Researcher: The target is nitrogen regulatory protein P-II from Sediminispirochaeta: MIEMNIIANQSIEEDIIEVLEARGFRDNFSLFSPLFGRGRHGRREASAIWPEKNVMFYIVMEDDQIDVLVADLKMLKEKFEQEGIRCYVKRDISRLL

The starting design is an 85-residue minibinder: DIDSFPGMNAEERQRFAEYLLNNPRAAREVMRLLPGNEGFHRNVREFREAKAAGDEKRADRAAFFVLLYIHMRVQEERAARAAAQ

Computed backbone of the complex, before any changes:
Amino acid sequence: MIEMNIIANQSIEEDIIEVLEARGFRDNFSLFSPLFGRGRHGRREASAIWPEKNVMFYIVMEDDQIDVLVADLKMLKEKFEQEGIRCYVKRDISRLL
Amino acid sequence: DIDSFPGMNAEERQRFAEYLLNNPRAAREVMRLLPGNEGFHRNVREFREAKAAGDEKRADRAAFFVLLYIHMRVQEERAARAAAQ
């Protein structure tokens, strides 16, 4: 099994949900919102007063589901390059309960 | 050509979505691929509403997902055909 974490700007939360639902991940992800993050050190106007709000999606899936979902997320990333989407995976996990 | 979808920009996506939804033969094939798909039909309505309102961002988002649903179904049918041989 694979554990996937998607971290993105809160402004694209619903776009990521649509991709997940289209691929059949309707009720099998967890959403952590809001997350407060720092994208860039040294932004004088915004970073100290109005930190960027992110979201994180936590999804566990079978190994054969990852390639199609990553391709879809790459298309979203190209569309939302300034907002940013990061995707991290950990492989070889097991569900114990 | 739906295979070109991943490389399309916003203008290209909207033009292609309009073609697929408004050309009678293409629209019939799309409806055969996506019968009763709620996400697809929601995005078709959103695309038409956004175009009528002149809302470029909404129209692009809706076109993206219209094409994504179609692209997914075409890929699934091709994979099913290949597996049957």

Where do they meet?

Modeller: On a helical surface of the target, where acidic Asp15 and Glu18 and basic Arg23 and Lys79 border nonpolar Val19, Ala22, Met75 and Leu76. The binder's helix 5 lies against it, with further contacts from helices 1 and 4. All structures and outcomes here come from computation, not from laboratory measurement.

Researcher: What does A10L do to the interaction?

Modeller: It is predicted to tighten it greatly, and this design becomes the current lead. Neither alanine nor leucine at this helix 2 position keeps a steady hold on the target, so the contacts don't explain the gain.

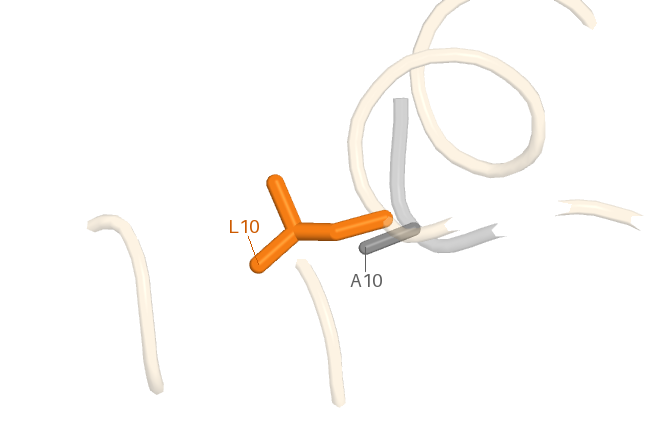
A10L, with the old side chain gray and the new one orange; target residues, otherwise blue, are too distant to be drawn. Each close-up shows one of several predicted models, with close polar atoms joined by dashes; the text counts only contacts that most of the models share.

Researcher: The D60Y design and the current lead bind about equally. True or false?

Modeller: False; predicted binding is far worse. The binder's Asp60, in helix 5, forms a salt bridge with target Lys79, whereas the tyrosine design cannot be placed reliably on the target. A bulky, neutral ring probably cannot replace that charge pairing.

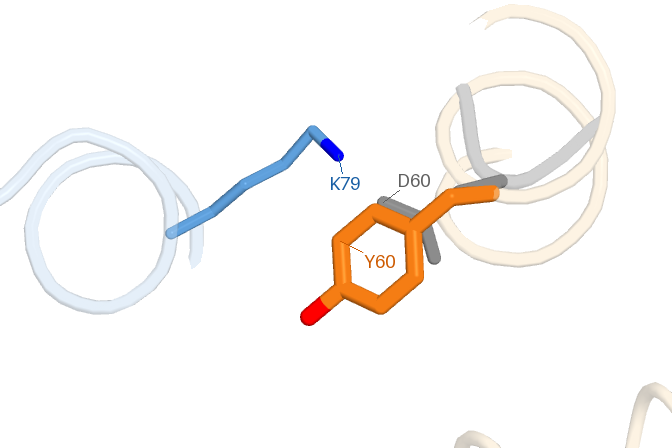
D60Y beside target Lys79.

Researcher: Does the G39A design bind less or more avidly than the current lead?

Modeller: Far less avidly, by prediction. Gly39 in binder helix 4 only grazes target Glu18, and with alanine the binding arrangement becomes uncertain. There may be no room for even a methyl group so near that glutamate and its partners.

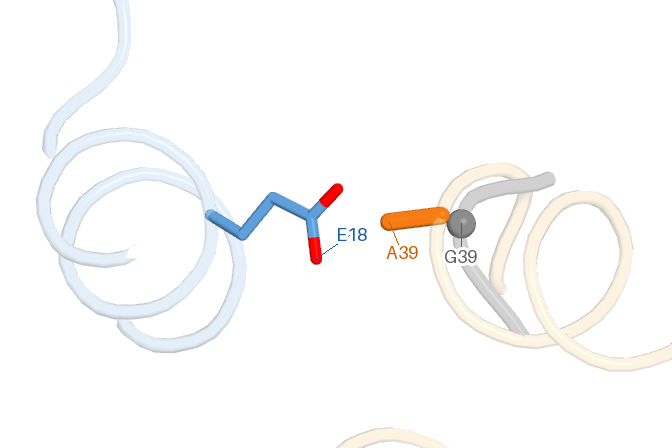
G39A beside target Glu18.

Researcher: Tell me whether E76D affects binding.

Modeller: It doesn't appear to in the predictions, so the edit is dropped. Glutamate and aspartate at this helix 5 position both just brush target Arg23, which suggests that the acid's reach matters little.

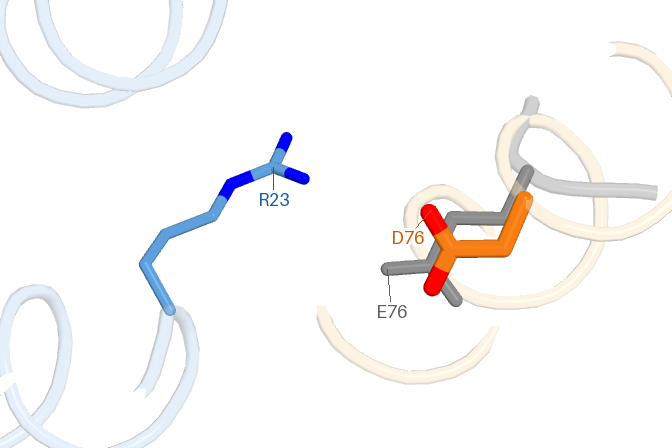
E76D with target Arg23.

Researcher: True or false: F65K would boost affinity.

Modeller: False; predicted affinity falls sharply. Phe65 in binder helix 5 rests against target Asp15, Glu18 and Val19, while lysine yields no dependable complex. A positive charge might seem suited to the two acids, but the site probably needs a ring covering their carbon atoms and the valine.

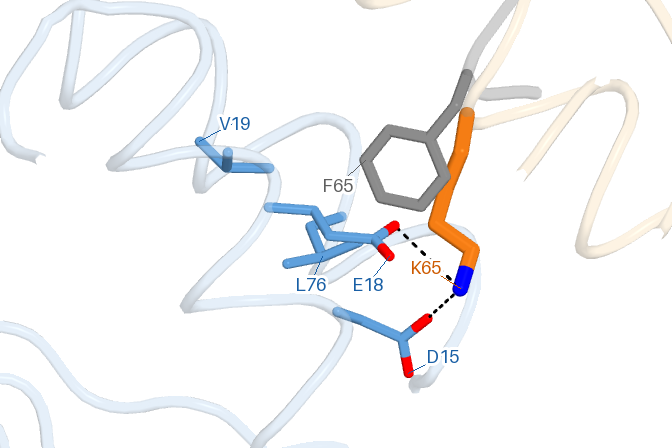
F65K among target Asp15, Glu18, Val19 and Leu76.

Researcher: Say what M72E does to the interaction.

Modeller: It loosens the modelled interaction greatly. The binder's Met72, in helix 5, lies against target Ala22 and Arg23; with glutamate, the binder's placement is unclear. Although glutamate could pair with arginine, methionine likely makes a better cover for the alanine and the arginine's carbon stem.

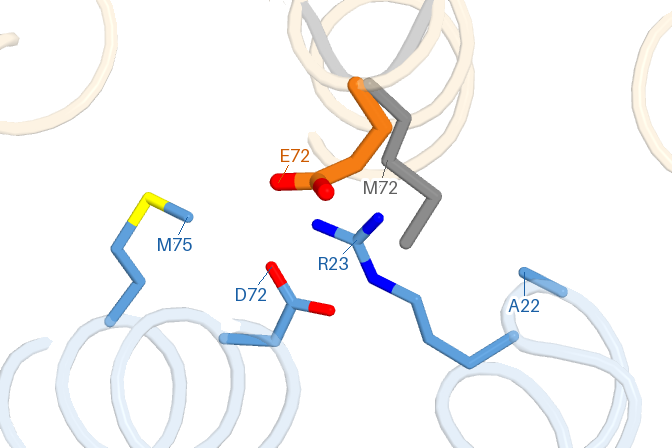
M72E laid onto the earlier design's pose, with target Ala22, Arg23, Asp72 and Met75.

Researcher: Claim: the F64D design binds about as well as the current lead. True or false?

Modeller: False; it is expected to bind far worse. Phe64 in binder helix 5 nestles against target Met75, Leu76 and Lys79, and aspartate leaves no trustworthy arrangement. Any attraction to the lysine is presumably outweighed by losing the ring and putting a charge on a greasy patch.

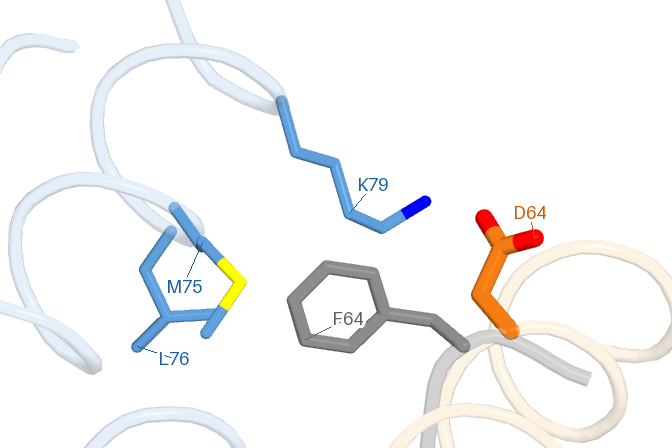
F64D laid onto the earlier design's pose, with target Met75, Leu76 and Lys79.

Researcher: Is binding less or more avid with R13W?

Modeller: Less avid, as computed. Arg13 in binder helix 2 sits near the like charge of target Lys79, while tryptophan finds no lasting partner. Elsewhere, binder Leu10 now meets target Glu78, and binder Leu68 and His71 replace Phe5 and Pro6 against target Met75. That rearrangement may cost more than relieving the repulsion gains.

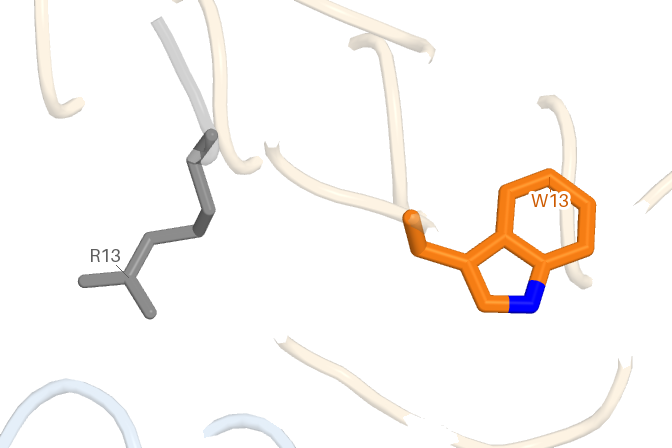
R13W with the old binder laid onto the new pose and no target residue near enough to draw.

Researcher: Does R42K affect binding?

Modeller: It seems to: predicted binding weakens greatly. Arg42 in binder helix 4 makes a salt bridge with target Glu18, and the lysine design has no well-defined docking. Since the charge is preserved, arginine's longer reach and forked hydrogen-bonding group are probably what count.

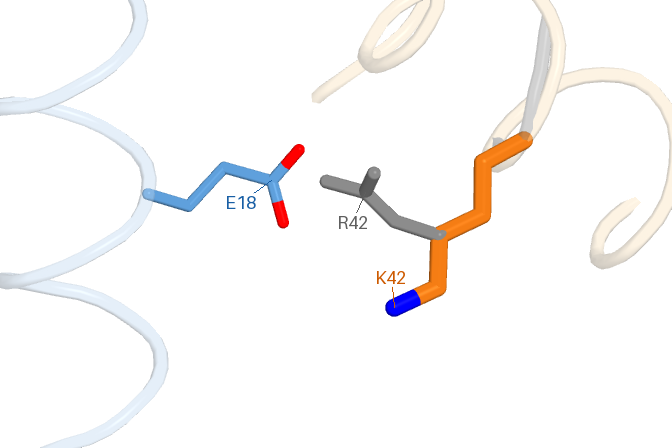
R42K laid onto the earlier design's pose, with target Glu18.

Researcher: True or false: R61F would raise affinity.

Modeller: False; computed affinity drops steeply, and the current lead still carries only A10L. Arg61 in binder helix 5 forms salt bridges with target Asp15 and Glu18. Phenylalanine gives no reliable complex, plausibly because it offers those acids neither charge nor hydrogen bonds.

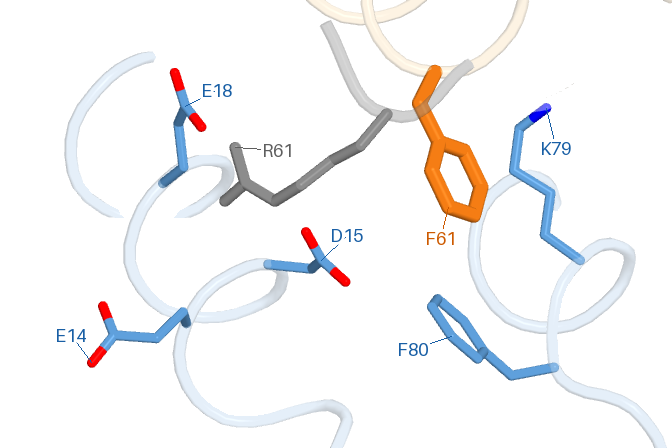
R61F among target Glu14, Asp15, Glu18, Lys79 and Phe80.

Researcher: What does H71R do to the interaction?

Modeller: It tightens the predicted interaction and joins A10L in the current lead. His71 in binder helix 5 has no stable target contact. The arginine comes near target Arg23, a like charge, while binder Gln75 gains a hydrogen bond to that same residue. The bond may offset the repulsion, though the contacts give no clear explanation.

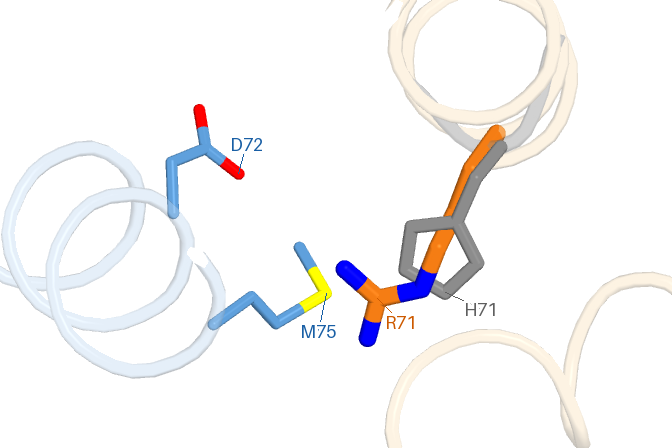
H71R with target Asp72 and Met75.

Researcher: The L68F design and the current lead bind about equally. True or false?

Modeller: False; it is predicted to bind better and becomes the current lead. Leu68 in binder helix 5 touches target Asp72, whereas phenylalanine reaches target Val19 and Met75 as well. The larger ring probably fills that nonpolar space more fully. Binder Arg71 no longer sits near target Arg23, and binder Gln75 loses its hydrogen bond, so this gain does not depend on that bond.

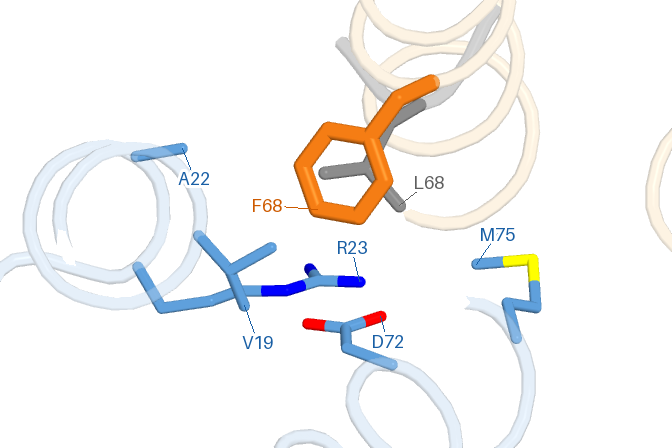
L68F among target Val19, Ala22, Arg23, Asp72 and Met75.

Researcher: Does the F64M design bind less or more avidly than the current lead?

Modeller: Far less avidly, as modelled. Methionine keeps the ring's contacts with target Leu76 and Lys79 but loses Met75. Binder Pro6 also leaves that target methionine, though binder Phe68 gains target Ala22. Taken with F64D, this suggests that the position needs the ring's breadth as well as its nonpolar character.

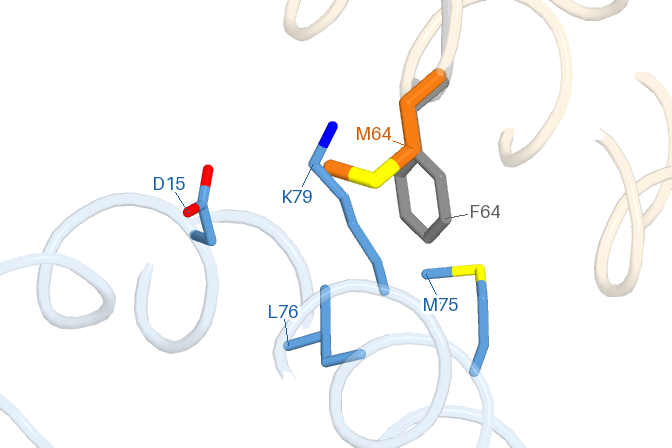
F64M among target Asp15, Met75, Leu76 and Lys79.

Researcher: Tell me whether P35E affects binding.

Modeller: It doesn't appear to; predicted binding is about the same, and proline stays. Neither residue in this binder loop engages the target steadily. Binder Phe68 picks up target Ala22, with no evident benefit.

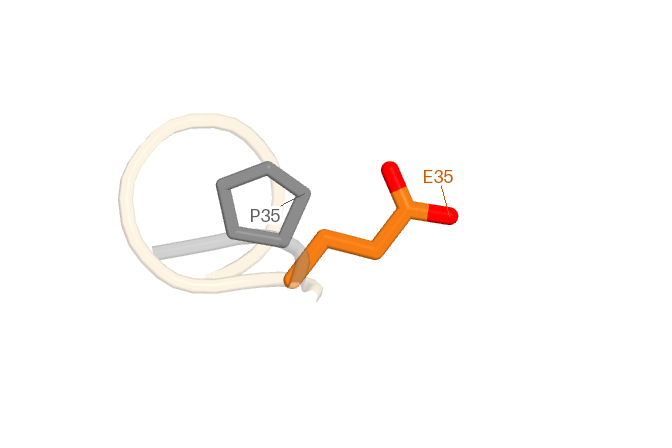
P35E, with no target residue close enough to draw.

Researcher: True or false: N22D would boost affinity.

Modeller: False; expected affinity stays level, so the edit is not kept. Neither asparagine nor aspartate at this helix 2 position has a consistent target partner, so the added charge probably has little to act on.

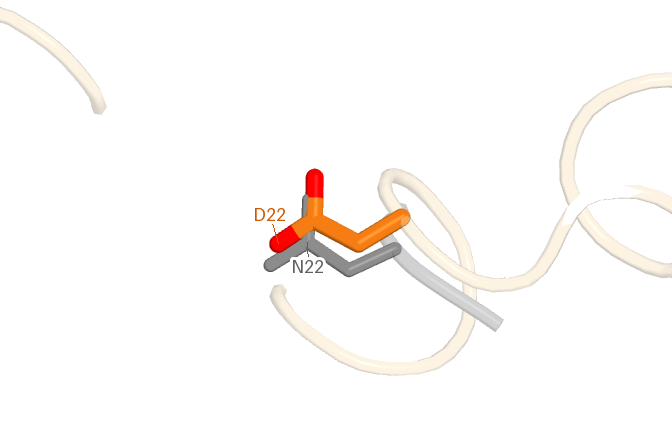
N22D, with no target residue within drawing range.

Researcher: Say what G7D does to the interaction.

Modeller: Nothing notable; the predicted interaction holds, and the current lead is unchanged. Although nearby Phe5 and Pro6 in binder helix 1 touch target Met75, position 7 makes no persistent contact as either glycine or aspartate.

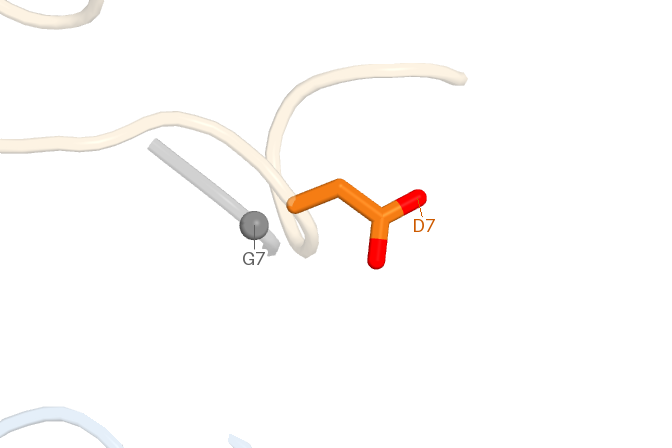
G7D, with no target residue near enough to show.

Researcher: Which design is best overall?

Modeller: The one carrying A10L, H71R and L68F, which has a confidently modelled interface and is predicted to bind far better than the start: DIDSFPGMNLEERQRFAEYLLNNPRAAREVMRLLPGNEGFHRNVREFREAKAAGDEKRADRAAFFVLFYIRMRVQEERAARAAAQ

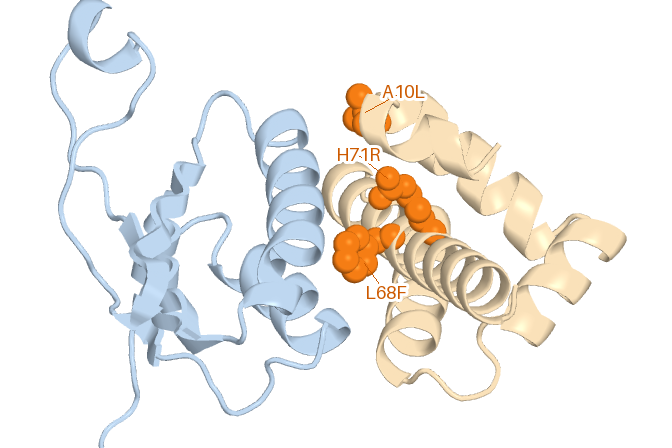
The whole final complex, with the target pale blue, the binder pale orange and the side chains changed by A10L, H71R and L68F as orange spheres.

Researcher: What does this target want from a binder?

Modeller: The predictions favor an aromatic core on binder helix 5: Phe64 against target Met75, Leu76 and Lys79, Phe65 against target Asp15, Glu18 and Val19, and Phe68 across target Val19, Asp72 and Met75. Binder Met72 extends that cover to target Ala22 and Arg23.

Around the core they favor matched charges, with binder Arg42 on target Glu18, binder Arg61 on target Asp15 and Glu18, and binder Asp60 on target Lys79. Binder Asn43 and Tyr69 also hydrogen-bond to target Glu18, though no edit tests them. Leu10 and Arg71 are favored in the binder for reasons the contacts leave open, while its positions 7, 22, 35 and 76 tolerate the acidic edits tried.

The predictions argue against putting charges in the core, trading salt bridges for rings, enlarging binder Gly39 or placing tryptophan at position 13. Even mild-looking edits such as R42K and F64M are costly, so at the central positions side-chain shape appears to matter along with chemical class.